The binder, an antibody Fv, covers a surface of helices, strands and loops on a predicted DNA-binding protein of the UPF0251 family from Desulfuromusa, where hydrophobic side chains lie among charged ones. All structures and binding effects here are computed, not measured.

Target: MSPRPRKPRKCCPSRRPADHMFKPAGTPVSKLQVVELEADELEALSLCDRDAMTQAEAGEQMEVSRGTVQRLVTSGRKKIIEALLSGHVLVIKPHD

Starting design: VH: EVKLQESGPSLVKPSQTLSLTCSVTGDSIDSSYWSWIRQFPGNRLEYMGFVRYNGSTKYNPSLKSRISITRDTSKNQYYLDLNSVTTEDTAVYYCANKNLDYWGQGTTVTVSS VL: DIELTQSPATLSVTPGNSVSISCRASQSLARSEDLDSLFWYQQKSHESPRLLIKYALFLVSGIPSRFSGSGSGTDFTLSINSVETEDLAVYFCQQSKKSPKTFGGGTKLEIK

Folding the sequences together gives this model.
Amino acid sequence: MSPRPRKPRKCCPSRRPADHMFKPAGTPVSKLQVVELEADELEALSLCDRDAMTQAEAGEQMEVSRGTVQRLVTSGRKKIIEALLSGHVLVIKPHD
Amino acid sequence: EVKLQESGPSLVKPSQTLSLTCSVTGDSIDSSYWSWIRQFPGNRLEYMGFVRYNGSTKYNPSLKSRISITRDTSKNQYYLDLNSVTTEDTAVYYCANKNLDYWGQGTTVTVSS
Amino acid sequence: DIELTQSPATLSVTPGNSVSISCRASQSLARSEDLDSLFWYQQKSHESPRLLIKYALFLVSGIPSRFSGSGSGTDFTLSINSVETEDLAVYFCQQSKKSPKTFGGGTKLEIK
């Protein structure tokens, strides 16, 4: 059984951060913009970028076309980078 | 840049099926979630349900036996069918994305004999 | 269903003054600390709703800074500082914590 990499801790001393939100430190909440990452975007990114599946393999697992995986990955990557570079709050949306 | 536009009849008789179309431009319905909302006389808003890009749906339980939301990815459209309508279904009908930050302009549907 | 109760139903205000609109939820809307699934909309006559504030606190890009949101859990407030005549509208809160999504009954802001 292959070990899977652990999710890294995000600088929290005794508790992991809330799974639903990542925000810049030191900026008042009222001045932050929100970027919403959909659960399926995160799933596609985890399959393709963390687990190194092809988009076709991820599509088989997610029961969607390869083209849908491409759109989810492209959108998800853009959202994460925009949040990091622009100092936005990244909200992780739950599955419906 | 995302635009949604409702279309369909403005008058429907009681007991018939209300059928509406939402045309989406500026985004593909094949990678997102698409909603219907209605607004009754007197401003009350009701979320009706959504369809996912994979065709799966979730409906407001108040409508569950009467509502159907479907899609046609080749036309970039999704649809509302509401069966067995009564005058209480008279409302403005909106299409919107899942997060309700893009709305169509709405279409008024009157249910009257 | 999560019920949202807005108060007051109608407000009348002179331009330049400030107002607050209350929204109370029948259940907590918190997903985590500082993340409440409560949203504010503005609807002008003959228009569709326009999103003002996400997650109780976060002003949407392009919305004037005189709008702000506060509150958590079950009690939320939309504040409009120095109301302008263009702010004539009905304001709604909306929750996405539990399905189905639900809206408050609306607050009509009238300008004197």

Numbering is sequential along each chain rather than by an antibody scheme. Binder residues are marked heavy or light; all others belong to the target.

## Round 1

What does light L59I do in CDR-L2? Predicted binding is about unchanged. Light Leu59 only grazes Gln33, while isoleucine hydrogen-bonds to it through the backbone, which needs no particular side chain. The starting design remains the parent sequence.

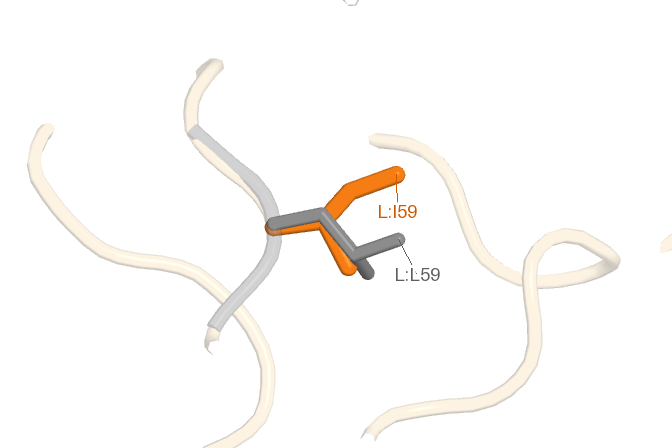
Light L59I has no target residue near enough to draw; close-ups show old side chains gray, new ones orange and target residues blue. Here and below, any dashes link polar atoms that lie close in one sampled model; some don't hold up in repeat predictions, and the text doesn't count them.

## Round 2

How does light Y55F/F58M fare in CDR-L2? It is predicted to bind worse and is dropped. Light Phe55 still lies against Val34, Glu36 and Val91 but lacks the hydroxyl that bonds to Glu36. Light Met58 keeps Val29 and Val34 but loses Leu32 and Val89. Either substitution could be responsible.

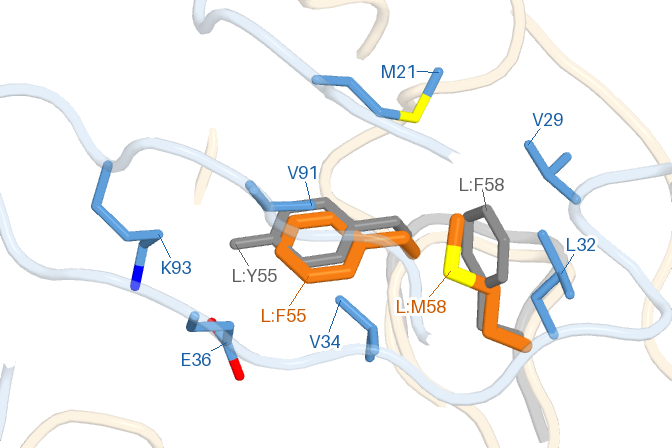
Light Y55F/F58M with Val29, Leu32, Val34, Glu36 and Val91.

## Round 3

What follows from heavy Y33H in CDR-H1? The predicted effect is neutral, and the parent sequence stays. Histidine hydrogen-bonds to Asp40 as tyrosine does, so the smaller polar ring seems an adequate replacement.

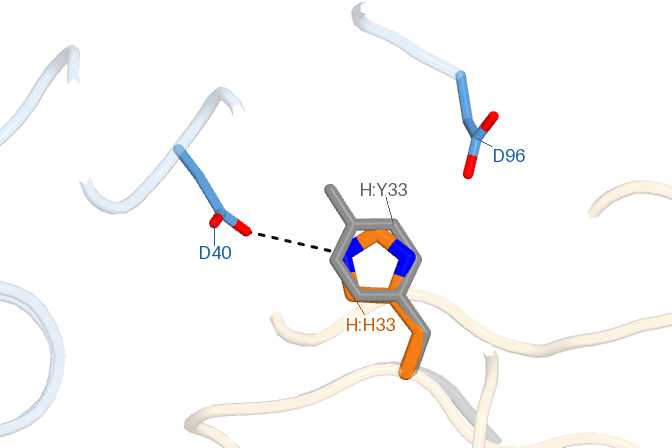
Heavy Y33H with Asp40 and Asp96.

## Round 4

What happens with light Y55E? Predicted binding is weaker, so it is discarded. Glutamate gains a salt bridge with Lys93 but gives up the ring's packing and puts negative charge beside Glu36, probably a poor exchange.

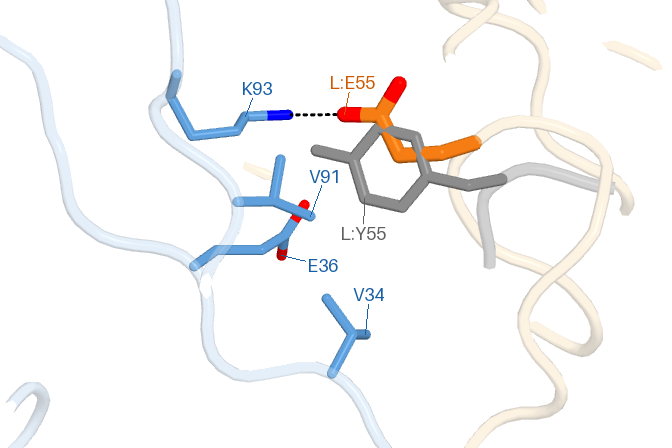
Light Y55E with Val34, Glu36, Val91 and Lys93.

## Round 5

How does heavy S28R affect CDR-H1? The score is level, and the parent sequence stands. Serine scarcely reaches Arg71; arginine rests against it, but repulsion between like charges may cancel that gain.

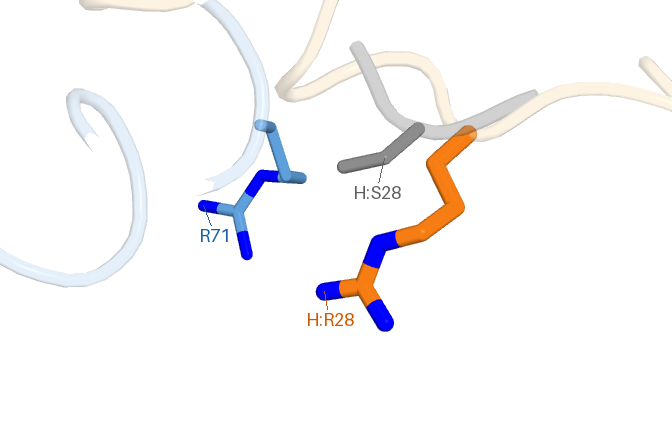
Heavy S28R with Arg71.

## Round 6

And heavy D30T, in the same loop? It is predicted to bind about equally and is not kept. Aspartate's hydrogen bonds to Thr68 and salt bridge with Arg71 give way to a threonine hydrogen bond to Arg71, suggesting the charge is optional.

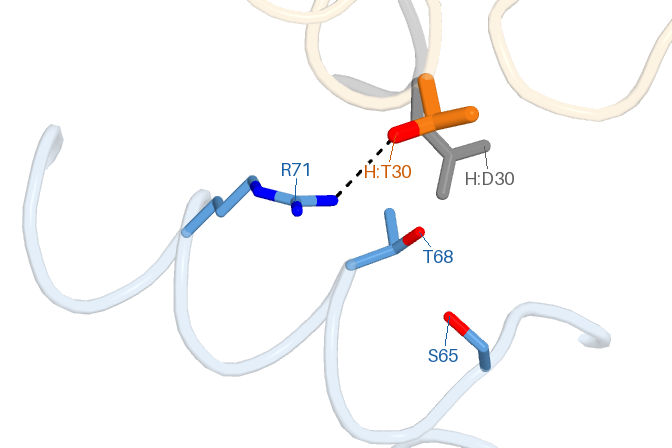
Heavy D30T with Thr68 and Arg71.

## Round 7

What does light Y55A do? Predicted binding is far weaker, and it is rejected. Alanine makes no lasting target contact, losing the packing against Val34, Glu36 and Val91 along with the Glu36 hydrogen bond. With no new charge introduced, this points to the value of the tyrosine itself.

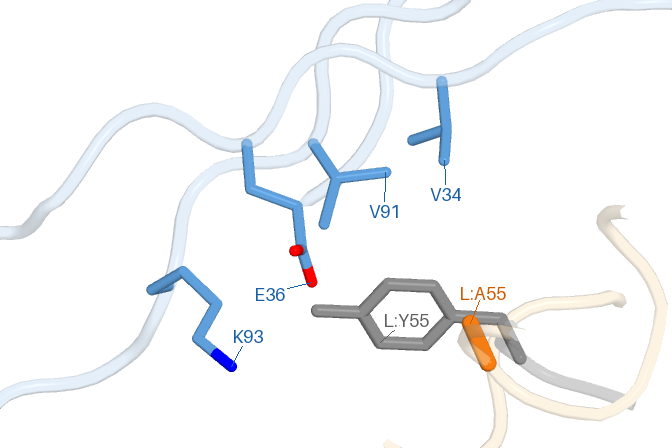
Light Y55A with Val34, Glu36 and Val91.

## Round 8

How does heavy Y33K compare? It is superior by the score and becomes the parent sequence. Where tyrosine hydrogen-bonds to Asp40, lysine forms salt bridges with Asp40 and Asp96, although heavy Lys98 loses its bridge to Glu38. Positive charge seems to suit this acidic patch better than tyrosine or histidine.

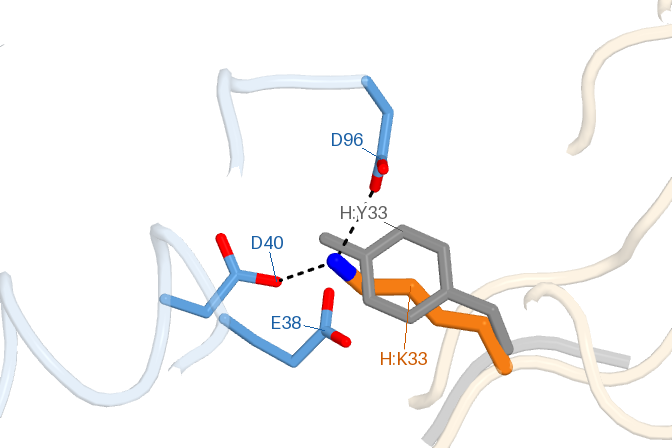
Heavy Y33K with Glu38, Asp40 and Asp96.

## Round 9

What comes of light R31Y in CDR-L1? Predicted binding holds steady, and it is not adopted. Tyrosine retains arginine's contact with Pro94, leans on His20 and hydrogen-bonds to the Ile92 backbone. The contacts do not explain why these additions bring no gain.

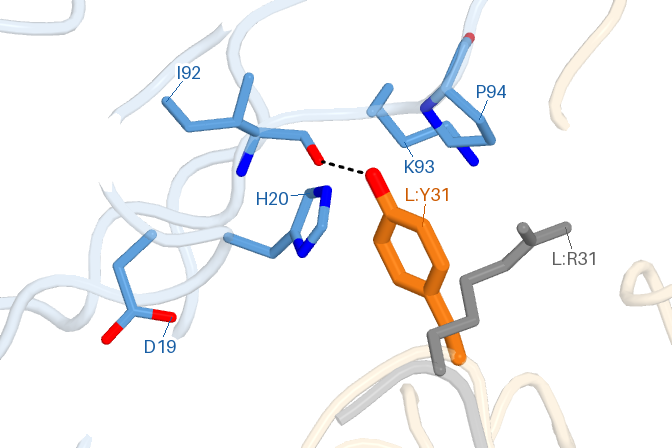
Light R31Y with His20, Ile92 and Pro94.

## Round 10

What is the effect of heavy N99S in CDR-H3? The score hardly moves, leaving the parent sequence in place. Asparagine hydrogen-bonds to Glu38 and Lys93, serine only to Lys93, so the Glu38 bond appears dispensable.

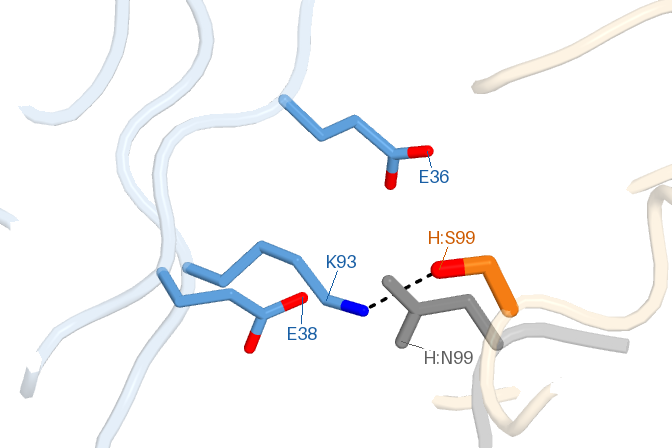
Heavy N99S with Glu38 and Lys93.

## Round 11

How do heavy R52A/light S61N fare together? The predicted effect is neutral, and neither is retained. In CDR-H2, alanine removes a salt bridge with Asp96; in CDR-L2, asparagine settles against Gln33, which serine only brushes. The effects may both be small, or may cancel.

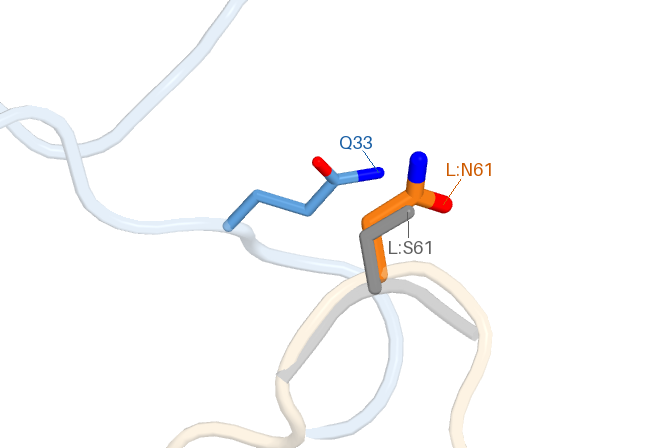
Light S61N with Gln33.

## Round 12

What about heavy N99K? It is inferior by the score and is set aside. The hydrogen bonds to Glu38 and Lys93 disappear, and the lysine lies near the like-charged Lys79. Since serine is tolerated, length, charge or the lost Lys93 bond is the likely problem.

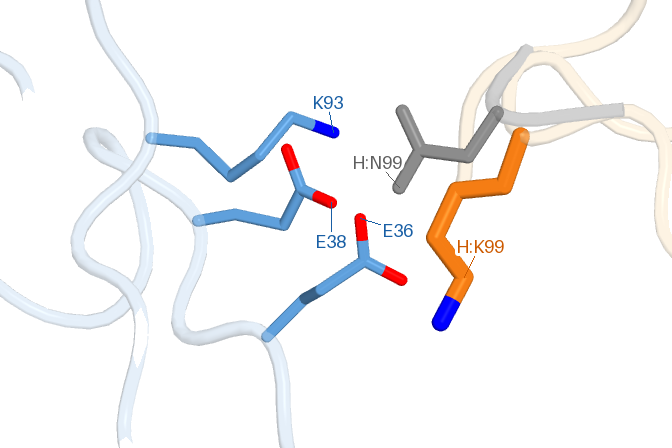
Heavy N99K with Glu36, Glu38 and Lys93.

## Round 13

What does light L57A change in CDR-L2? Predicted binding is much the same, and the parent sequence continues. Leucine and alanine alike only skim Val29, so there is apparently little to lose.

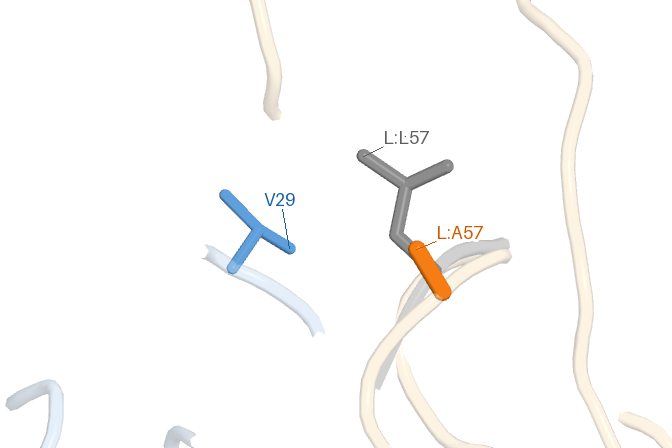
Light L57A with Val29.

## Round 14

How does light S37K/Y55H perform? It is predicted to bind far worse and is dropped. In CDR-L1, lysine bridges to Asp19 where serine has no stable contact. Light His55 keeps the Glu36 hydrogen bond but loses tyrosine's packing, and framework light Lys54 loses its Glu36 salt bridge. Lost packing fits round 7, though neither substitution is tested alone.

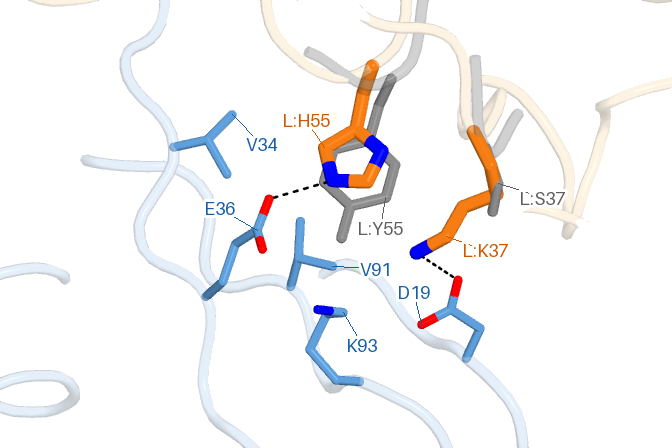
Light S37K/Y55H with Asp19, Val34, Glu36 and Val91.

## Round 15

What happens with light S32F in CDR-L1? The predicted effect is strongly negative, so it is discarded. Serine lightly touches Asp19 and His20, whereas phenylalanine presses on Asp19. A bulky nonpolar ring may shield that carboxylate from water, but the contacts hardly explain so large a loss.

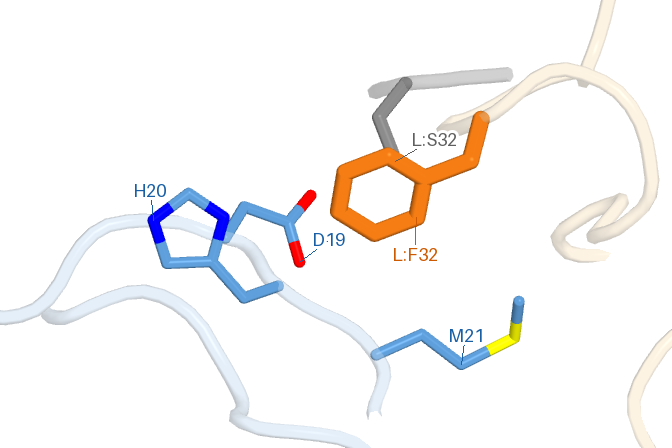
Light S32F with Asp19, His20 and Met21.

## Round 16

How does heavy Y53V affect CDR-H2? Predicted binding is stronger, making this the parent sequence. Valine still sits against Asp40 and Val64 but gives up tyrosine's Asp40 hydrogen bond and contact with Thr68 and Leu72. Meanwhile heavy Ser28 reaches Arg71, heavy Asp30 bonds to Thr68 and heavy Ser31 meets Leu72. The smaller side chain may let CDR-H1 settle onto this helix.

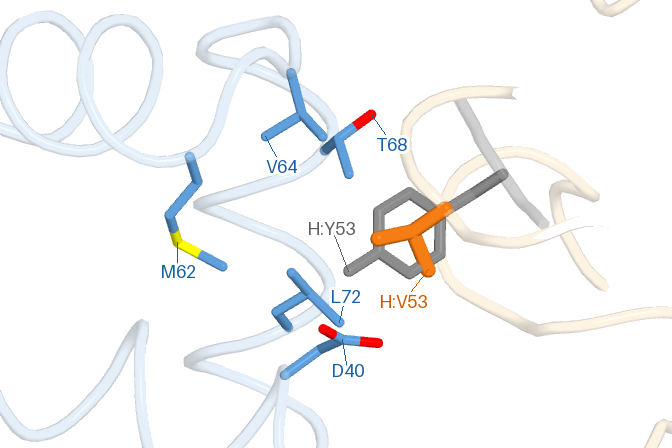
Heavy Y53V with Asp40, Val64, Thr68 and Leu72.

## Round 17

What results from heavy F50M/light Y55P? The pair is far inferior by the score and is rejected. In the parent sequence, heavy Phe50 of CDR-H2 rests on Asp96 and light Tyr55 covers Val34, Glu36 and Val91. The variant cannot be placed reliably, so its contacts are unknown. Proline removes the ring and constrains the backbone, making it a plausible but unproven cause.

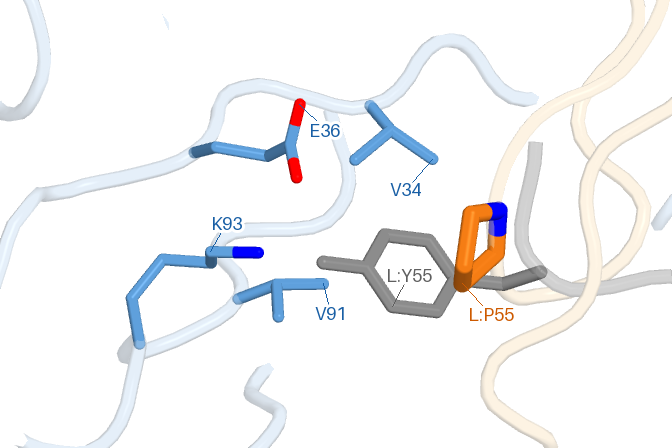
Light Y55P, laid onto the earlier design's pose, with Val34, Glu36 and Val91.

## Round 18

What does heavy S31A/K98Y do? The predicted effect is positive, and both are kept. In CDR-H1, alanine retains serine's contact with Leu72 but not Arg71. In CDR-H3, tyrosine still lies against Asp96, trades the salt bridge for a hydrogen bond and removes a positive charge near Lys93. Heavy Lys58 now bridges to Asp96, while heavy Lys33 loses its salt bridges. Reduced repulsion may help, but neither substitution can be credited alone.

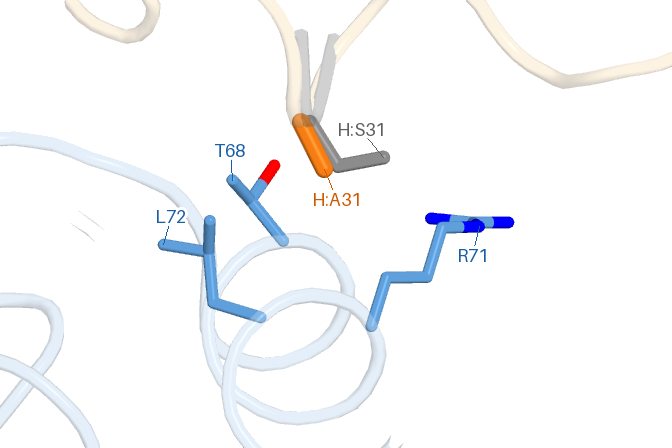
Heavy S31A with Thr68, Arg71 and Leu72.

## The resulting design

The best design carries heavy S31A/Y33K/Y53V/K98Y and an unchanged light chain. It is predicted to bind far better than the starting design, with a confidently modelled interface.

Final design: VH: EVKLQESGPSLVKPSQTLSLTCSVTGDSIDASKWSWIRQFPGNRLEYMGFVRVNGSTKYNPSLKSRISITRDTSKNQYYLDLNSVTTEDTAVYYCANYNLDYWGQGTTVTVSS VL: DIELTQSPATLSVTPGNSVSISCRASQSLARSEDLDSLFWYQQKSHESPRLLIKYALFLVSGIPSRFSGSGSGTDFTLSINSVETEDLAVYFCQQSKKSPKTFGGGTKLEIK

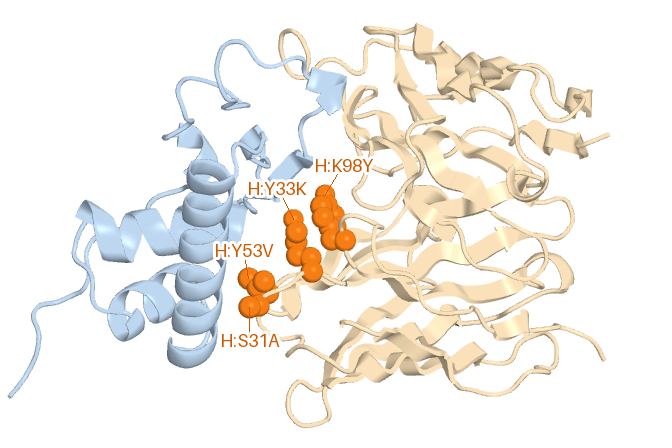
The whole final complex, with the target pale blue, the binder pale orange and side chains that differ from the start as orange spheres.

## What this target wants

The predictions most clearly favor light Tyr55, whose ring covers Val34 and Val91 while its hydroxyl bonds to Glu36; every variant replacing it fares worse. Light Phe58 and light Leu35 extend the hydrophobic contact to Val29, Val89 and Met21, and light Lys54 pairs with Glu36, though none is tested alone.

On the heavy chain, they favor compact hydrophobic valine at 53 against Val64, a small residue at 31 beside Leu72, and a short polar one at 30 facing Arg71. Around Asp96 they favor hydrogen-bond donors and positive charge, such as heavy Tyr98 and heavy Lys58. Heavy Lys33 helps when introduced, although its salt bridges do not persist. Heavy 99 suits a small neutral polar side chain near Lys93.

The predictions argue against replacing light Tyr55, placing phenylalanine at light 32 or placing lysine at heavy 99. Extra contacts at heavy 28 or light 31 bring no predicted gain.